Redesigning a minibinder against ribosomal protein uS10

The target is small ribosomal subunit protein uS10 from Nitrosopumilus maritimus.

Target sequence: MTQTARVKLTSTSLPKLDGVCGEIMGIGKKTGVKVKGPTPLPVKRLHVATRKSPCGNGTETYEKWEMKMHRRIININADDKAIRQLMRLKIPDDVYIELSLT

Starting binder sequence: SEKERERLRKQVKFTEYAYLKAKRDYEDGKDLEGTRQLIENPIKNSDRNEKIARKYGYLEFAEKFRKLKEKFIKLLEKVERKMQ

The predicted pose of the binder on its target:
């Protein structure tokens, strides 16, 4: 019995994100299941903005941190073996993986 | 937001599914190391999603993730005992 598994990958590191995508594509080849993707999603911008008091310091110091969260979706027509291998996949700390069944 | 609520709902369902698969592999008993590896990511994901759900006030989801995390931790302890 096969189900479509949706894998969402999110990272600030493109090399690590692409590496994990490659591992997932390799799992698809090993298990002989259909794999669609990786499909890039719009980059999500996160900022941690601290606005220092412009009046209190005598200087206008403005710090803005912006992080770009790159996202990918991979759709896999996975059987039980493929899903188990996806669940066993070791993910770098900088990469977030979400599995869901459609 | 509504998108985050729906994401958390889908993740509860997947996490419940993942627990059933890990429990079945544990009961099969043929690959304890593989079973242990199946449990590590769900523990991290359940902990993360619990914190997100509490941050946004989705307490029902937070409680579900906390209970799932505890289930995975207990299963991990059983797996590790058999590996000794």
């Amino acid at each position: 019995m096969t189900q479509t598994a949706r894998v969402k990958l999110t990272s600030t590191s493109l090399p690590k994100l692409d590496g994990v995508c490659g591992e997932i594509m390799g799992i698809g080849k090993k298990t002989g299941v259909k794999v669609k993707g990786p499909t890039p999603l719009p980059v999500k911008r996160l900022h941690v903005a601290t606005r220092k008091s412009p009046c209190g310091n005598g200087t206008e110091t403005y710090e803005k941190w912006e992080m770009k969260m790159h996202r990918r979706i991979i759709n896999i027509n996975a059987d039980d073996k493929a899903i188990r291998q996806l669940m066993r996949l070791k993910i770098p700390d900088d990469v977030y993986i979400e599995l869901s069944l459609t | 937001s509504e998108k985050e609520r729906e994401r958390l709902r889908k993740q509860v369902k997947f996490t419940e599914y993942a627990y059933l698969k890990a429990k079945r592999d544990y009961e099969d008993g043929k690959d304890l190391e593989g079973t242990r590896q199946l449990i590590e990511n769900p523990i991290k994901n359940s902990d993360r999603n619990e914190k997100i759900a509490r941050k946004y006030g989705y307490l029902e989801f937070a409680e579900k993730f906390r209970k799932l995390k505890e289930k995975f931790i207990k299963l991990l302890e059983k797996v590790e005992r058999k590996m000794q």

All structures and outcomes here are computed predictions, and none has been tested experimentally.

The first mutant is K10R+K21I+R24K, all in helix 1 of the binder. The starting design cannot be placed reliably on the target, so the old residues have no contacts to describe. Predicted affinity increases greatly, and this mutant becomes the current lead. The new I21 rests against target I83, R84 and M87, while binder R10 lies near the similarly charged target R6 and binder K24 finds no lasting partner. Offering that largely nonpolar patch an isoleucine instead of a lysine is a plausible cause, although this mutant cannot separate the three substitutions.

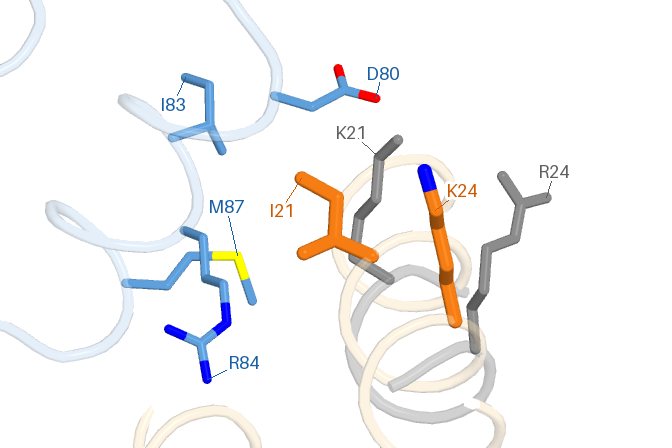
K21I+R24K beside target D80, I83, R84 and M87, with old side chains in gray, new ones in orange and target residues in blue. Only one of the repeated predictions is pictured each time, with dashes for its possible hydrogen bonds; the text goes by what most predictions agree on, which may be fewer bonds.

Q11Y replaces a helix 1 glutamine that touches target E98 and hydrogen bonds to the backbone of target L99. The mutant is slightly superior by the score and is carried forward. The tyrosine hydrogen bonds to target E98 and lies along the strand from E98 to S100. Its broader surface may just outweigh the lost backbone bond.

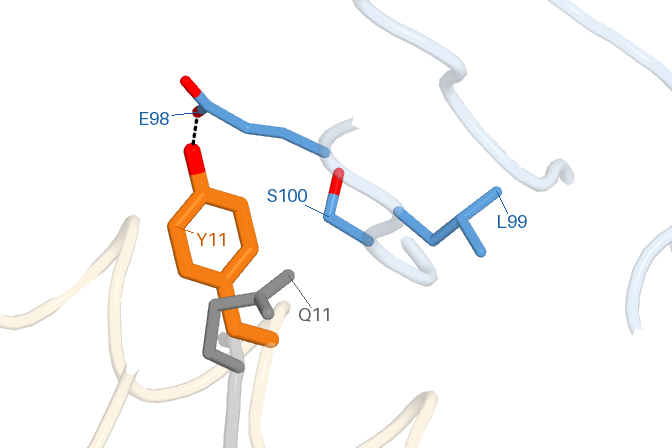
Q11Y with target E98, L99 and S100.

In helix 2, L38Q+N41I changes a leucine nestled against target R84, M87 and R88, and an asparagine that hydrogen bonds to the target backbone at M87 and L89. The pair is predicted to weaken binding severely and is dropped. The binder no longer has a well-defined position. Glutamine brings polarity to a nonpolar contact, and an isoleucine side chain cannot form hydrogen bonds, so either could be responsible.

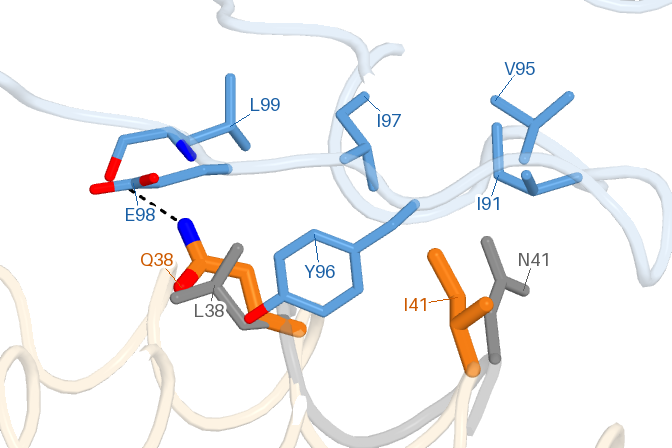
L38Q+N41I, with the previous binder overlaid on the new pose, near target I91 and V95 through L99.

R10A+F14Y+Y17F alters three binder residues that all touch target L101. R10 shares a backbone hydrogen bond with it and meets target T102; F14 also contacts target I83, L99 and S100; and Y17 touches target I83 and hydrogen bonds to D80. Predicted affinity decreases sharply, so the current lead stays. No dependable arrangement emerges to inspect. Burying a hydroxyl at position 14 or removing one at position 17 could be costly, but the individual effects are unresolved.

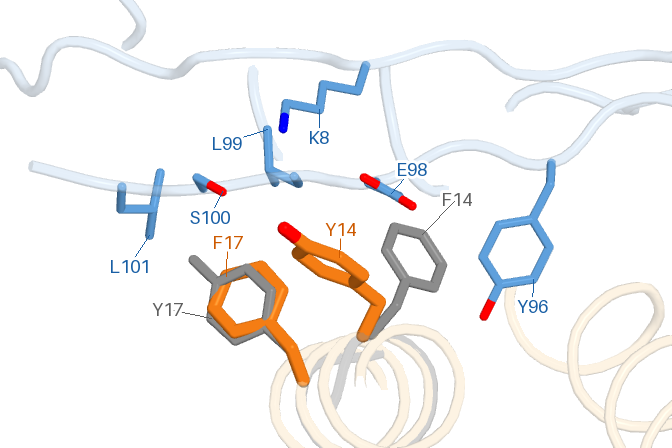
F14Y+Y17F, with the previous binder overlaid on the new pose, near target K8, Y96 and E98 through L101.

I21K puts lysine back in place of the binder isoleucine that contacts target D80, I83, R84 and M87. This mutant is far inferior by the score and is discarded. One substitution is enough to leave the binder's placement uncertain, which supports a major role for isoleucine in the first mutant. A positive charge is probably hard to accommodate against nonpolar target I83 and M87, next to positive R84.

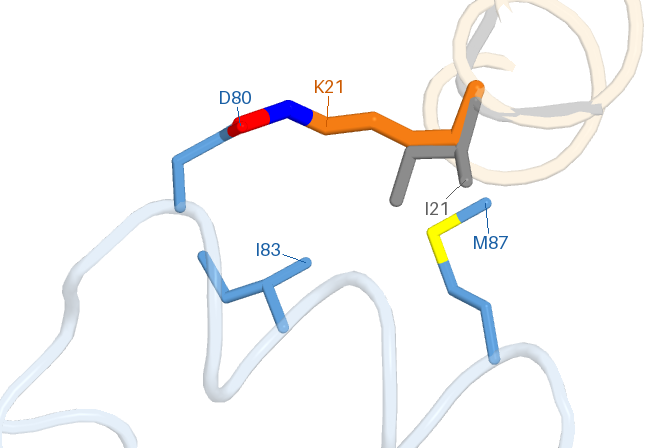
I21K, with the previous binder overlaid on the new pose, near target D80, I83 and M87.

K13L+Q37D involves both binder helices: K13 leans on target L101, and Q37 only grazes target M87 and R88. The combination is predicted to diminish binding greatly and is not kept. It yields no trustworthy complex, and the modest old contacts do not explain so large an effect. Aspartate's poor fit within helices may contribute.

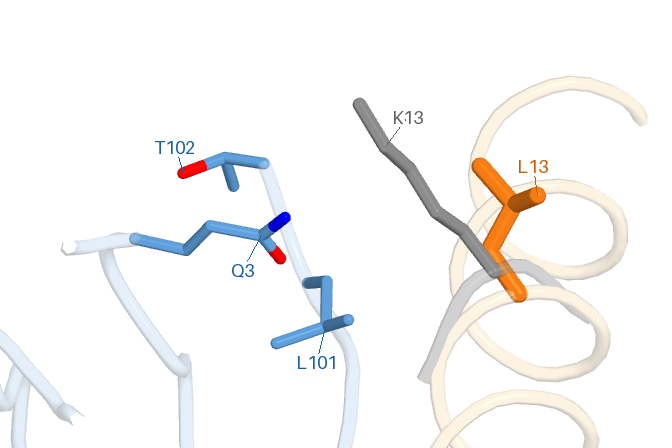
K13L with target Q3, L101 and T102.

E40K reverses the charge of a helix 2 residue that has no persistent contact with the target. Predicted affinity is essentially unchanged, and the current lead stands. The lysine finds no partner either. Elsewhere, binder Y17 gains packing against target D80, while binder K24 loses a salt bridge to it. Position 40 probably tolerates either charge because it lies outside the interface.

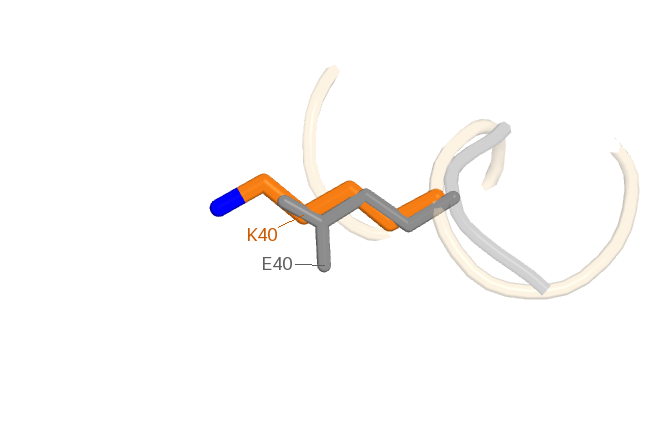
E40K, with no target residue near enough to draw.

R10Q replaces the binder arginine that sits near target R6, touches target L101 and T102, and pairs its backbone with that of L101. The score is about level, so arginine stays. Glutamine preserves both the backbone bond and the packing while removing the like-charge pairing. This suggests that the useful contacts here do not depend on charge, and that any repulsion is minor.

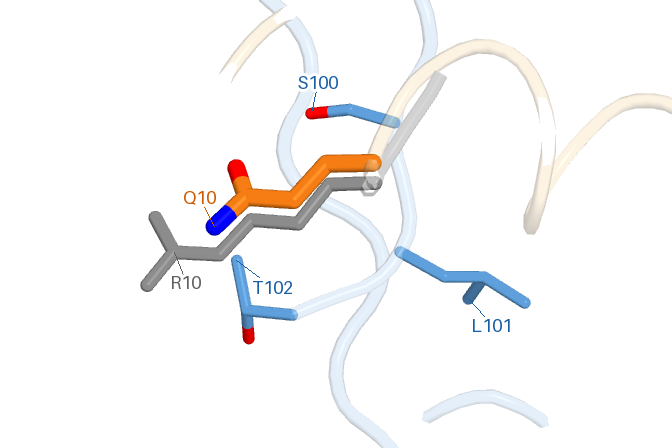
R10Q with target S100, L101 and T102.

Y17R exchanges the helix 1 tyrosine that hydrogen bonds to target D80 and lies against target I83 and L101. The substitution is predicted to strengthen binding and joins the current lead. Arginine retains both nonpolar contacts, forms a salt bridge with target D80, and hydrogen bonds to target Q3 and the backbone of A78, although binder I21 loses touch with target M87. Arginine seems suited to this boundary because its hydrocarbon stem can cover nonpolar surface while its charged tip reaches polar partners.

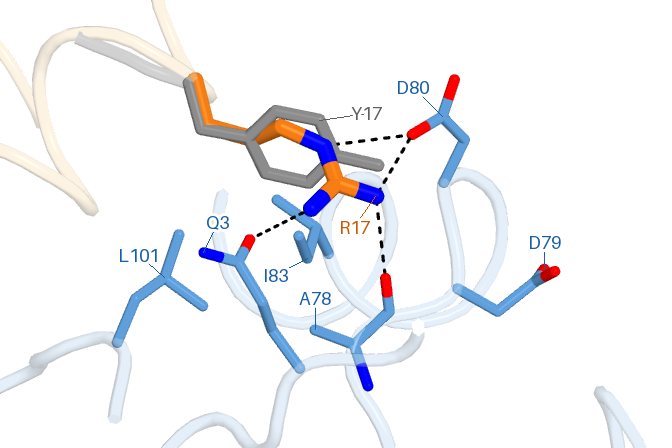
Y17R with target Q3, A78, D79, D80, I83 and L101.

F14I swaps the binder's aromatic ring, seated among target I83, L99, S100 and L101, for a smaller branched side chain. Predicted affinity decreases steeply, and phenylalanine is retained. Isoleucine reaches only target L99 and L101, and binder R10 loses its backbone bond and packing with L101. Binder R7 also gives up its salt bridge with target E98, though it gains other contacts. Nonpolar character alone appears insufficient: the ring probably fills the space between the target's helix and strand and steadies its neighbors.

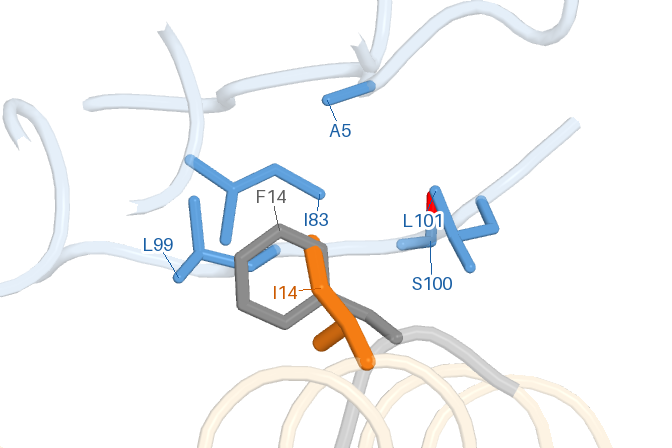
F14I with target A5, I83, L99, S100 and L101.

Y11Q+Y56R removes two binder tyrosines. Y11 hydrogen bonds to target E98 and contacts E98 and S100, whereas Y56 in helix 2 has no stable target partner. Together the substitutions are predicted to boost binding, and both enter the current lead. The restored Q11 merely touches target E98, R56 makes no lasting contact, and binder R48 loses a hydrogen bond to target Y96. These contacts do not explain the gain. Since tyrosine was slightly favored at position 11 earlier, Y56R may be helping indirectly, but it is not tested alone.

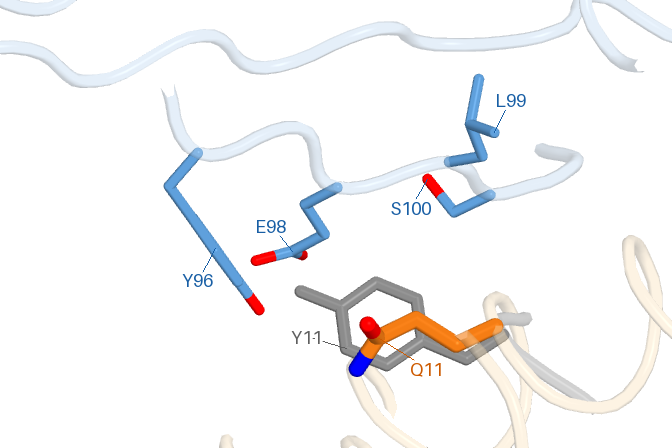
Y11Q with target Y96, E98, L99 and S100.

Q11L+K13R+I21K runs along helix 1, where Q11 meets target E98, K13 meets target L101, and I21 meets target D80, I83 and R84. By the score the mutant is greatly inferior, and it is set aside. The binder's location again becomes uncertain. I21K did this by itself in an earlier design, making it the likeliest cause and obscuring the effects of the other two.

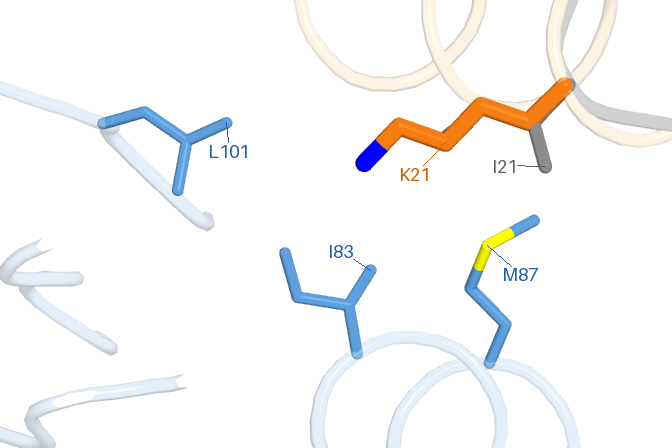
I21K, with the previous binder overlaid on the new pose, near target I83, M87 and L101.

R7H+L38Y changes a helix 1 arginine that forms a salt bridge with target E98 near target K8, and the helix 2 leucine beside target R84, M87 and R88. This pair is predicted to diminish binding, so neither is adopted. Histidine touches and hydrogen bonds to target E98, and tyrosine keeps the leucine's neighbors. Among other shifts, binder D31 gains a salt bridge with target R88, while binder R17 loses contact with target L101. The cost may come from the missing salt bridge at position 7 or from accommodating a larger ring at position 38.

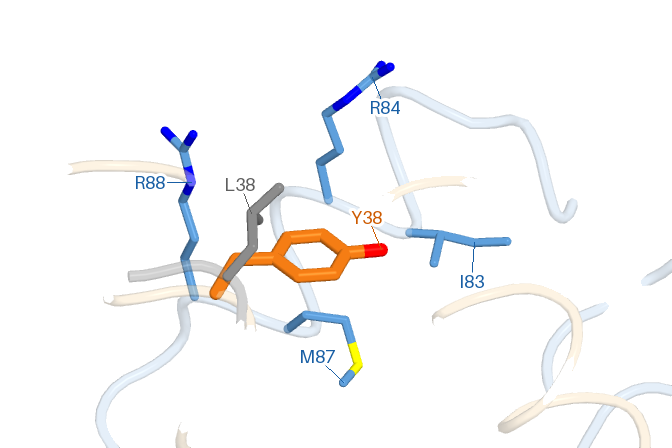
L38Y with target I83, R84, M87 and R88.

R48F replaces a helix 2 arginine that lies against target Y96 and hydrogen bonds to the backbone of target I97. Predicted affinity hardly moves, leaving the current lead in place. Phenylalanine keeps the contact with target Y96 but lacks the hydrogen bond. Either that bond contributes little or aromatic packing compensates for it.

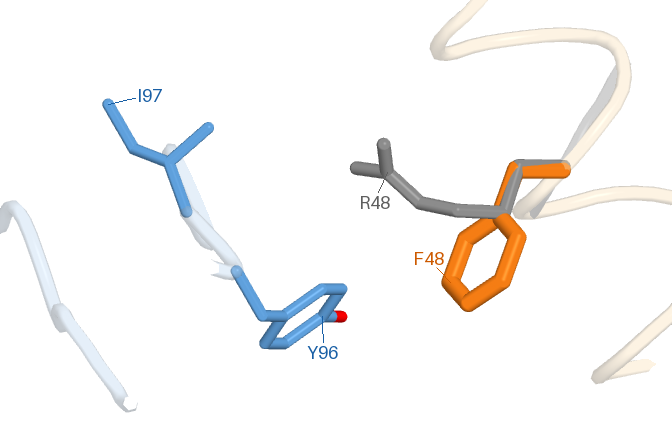
R48F with target Y96 and I97.

In I21M+K24R+L38Q, the outgoing isoleucine contacts target D80, I83 and R84, the lysine only brushes target D80 and R84, and the leucine contacts target R84, M87 and R88. The mutant is predicted to weaken binding and is not carried forward. Binder M21 and Q38 keep their predecessors' partners, while R24 has no steady one. Target R88 even gains hydrogen bonds from binder Q38 and the G34 backbone, plus a salt bridge from binder D31. These polar contacts may fail to repay the loss of snug isoleucine and leucine packing, though no single substitution can be blamed.

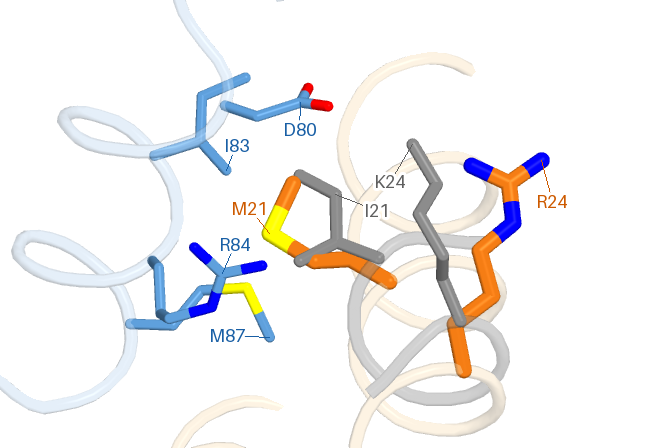
I21M+K24R with target D80, I83, R84 and M87.

The best design overall is the one produced by Y11Q+Y56R. It differs from the start by K10R+Y17R+K21I+R24K+Y56R, is far superior to it by the score, and has a confidently predicted interface.

Final binder sequence: SEKERERLRRQVKFTERAYLIAKKDYEDGKDLEGTRQLIENPIKNSDRNEKIARKRGYLEFAEKFRKLKEKFIKLLEKVERKMQ

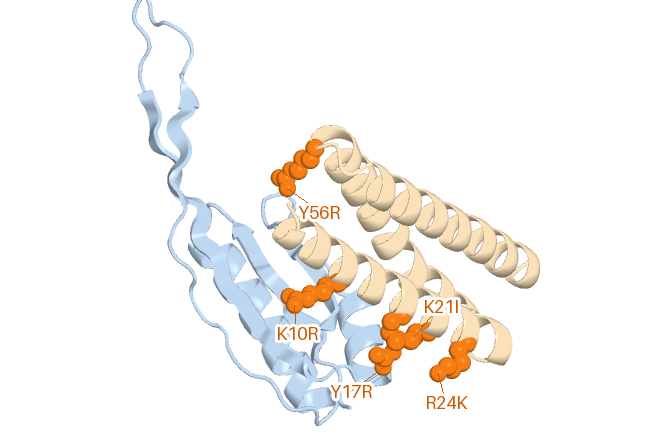
The whole final complex, with the target in pale blue, the binder in pale orange and side chains that differ from the start as orange spheres.

The predictions favor a binder that covers the target's nonpolar surface at I83, M87, L99 and L101 and engages the polar groups around it. The clearest preferences lie on binder helix 1: phenylalanine at position 14 to span helix and strand, isoleucine at 21 against the target helix, and arginine at 17 to combine packing with a salt bridge to target D80.

Evidence from combined substitutions is less direct, but it favors keeping binder L38 against target M87 and its flanking arginines, binder N41 bonded to the target backbone, and binder R7 paired with target E98. The final model also links binder D25 to target R84 and binder Q37 to target R88. Binder positions 10, 40 and 48 tolerate the single substitutions tried, and R56 is retained without an evident interface role.

Above all, the predictions argue against lysine at binder position 21 and against shrinking F14 to isoleucine. They also caution against trading established nonpolar packing for extra hydrogen bonds, since more contacts need not mean higher predicted affinity.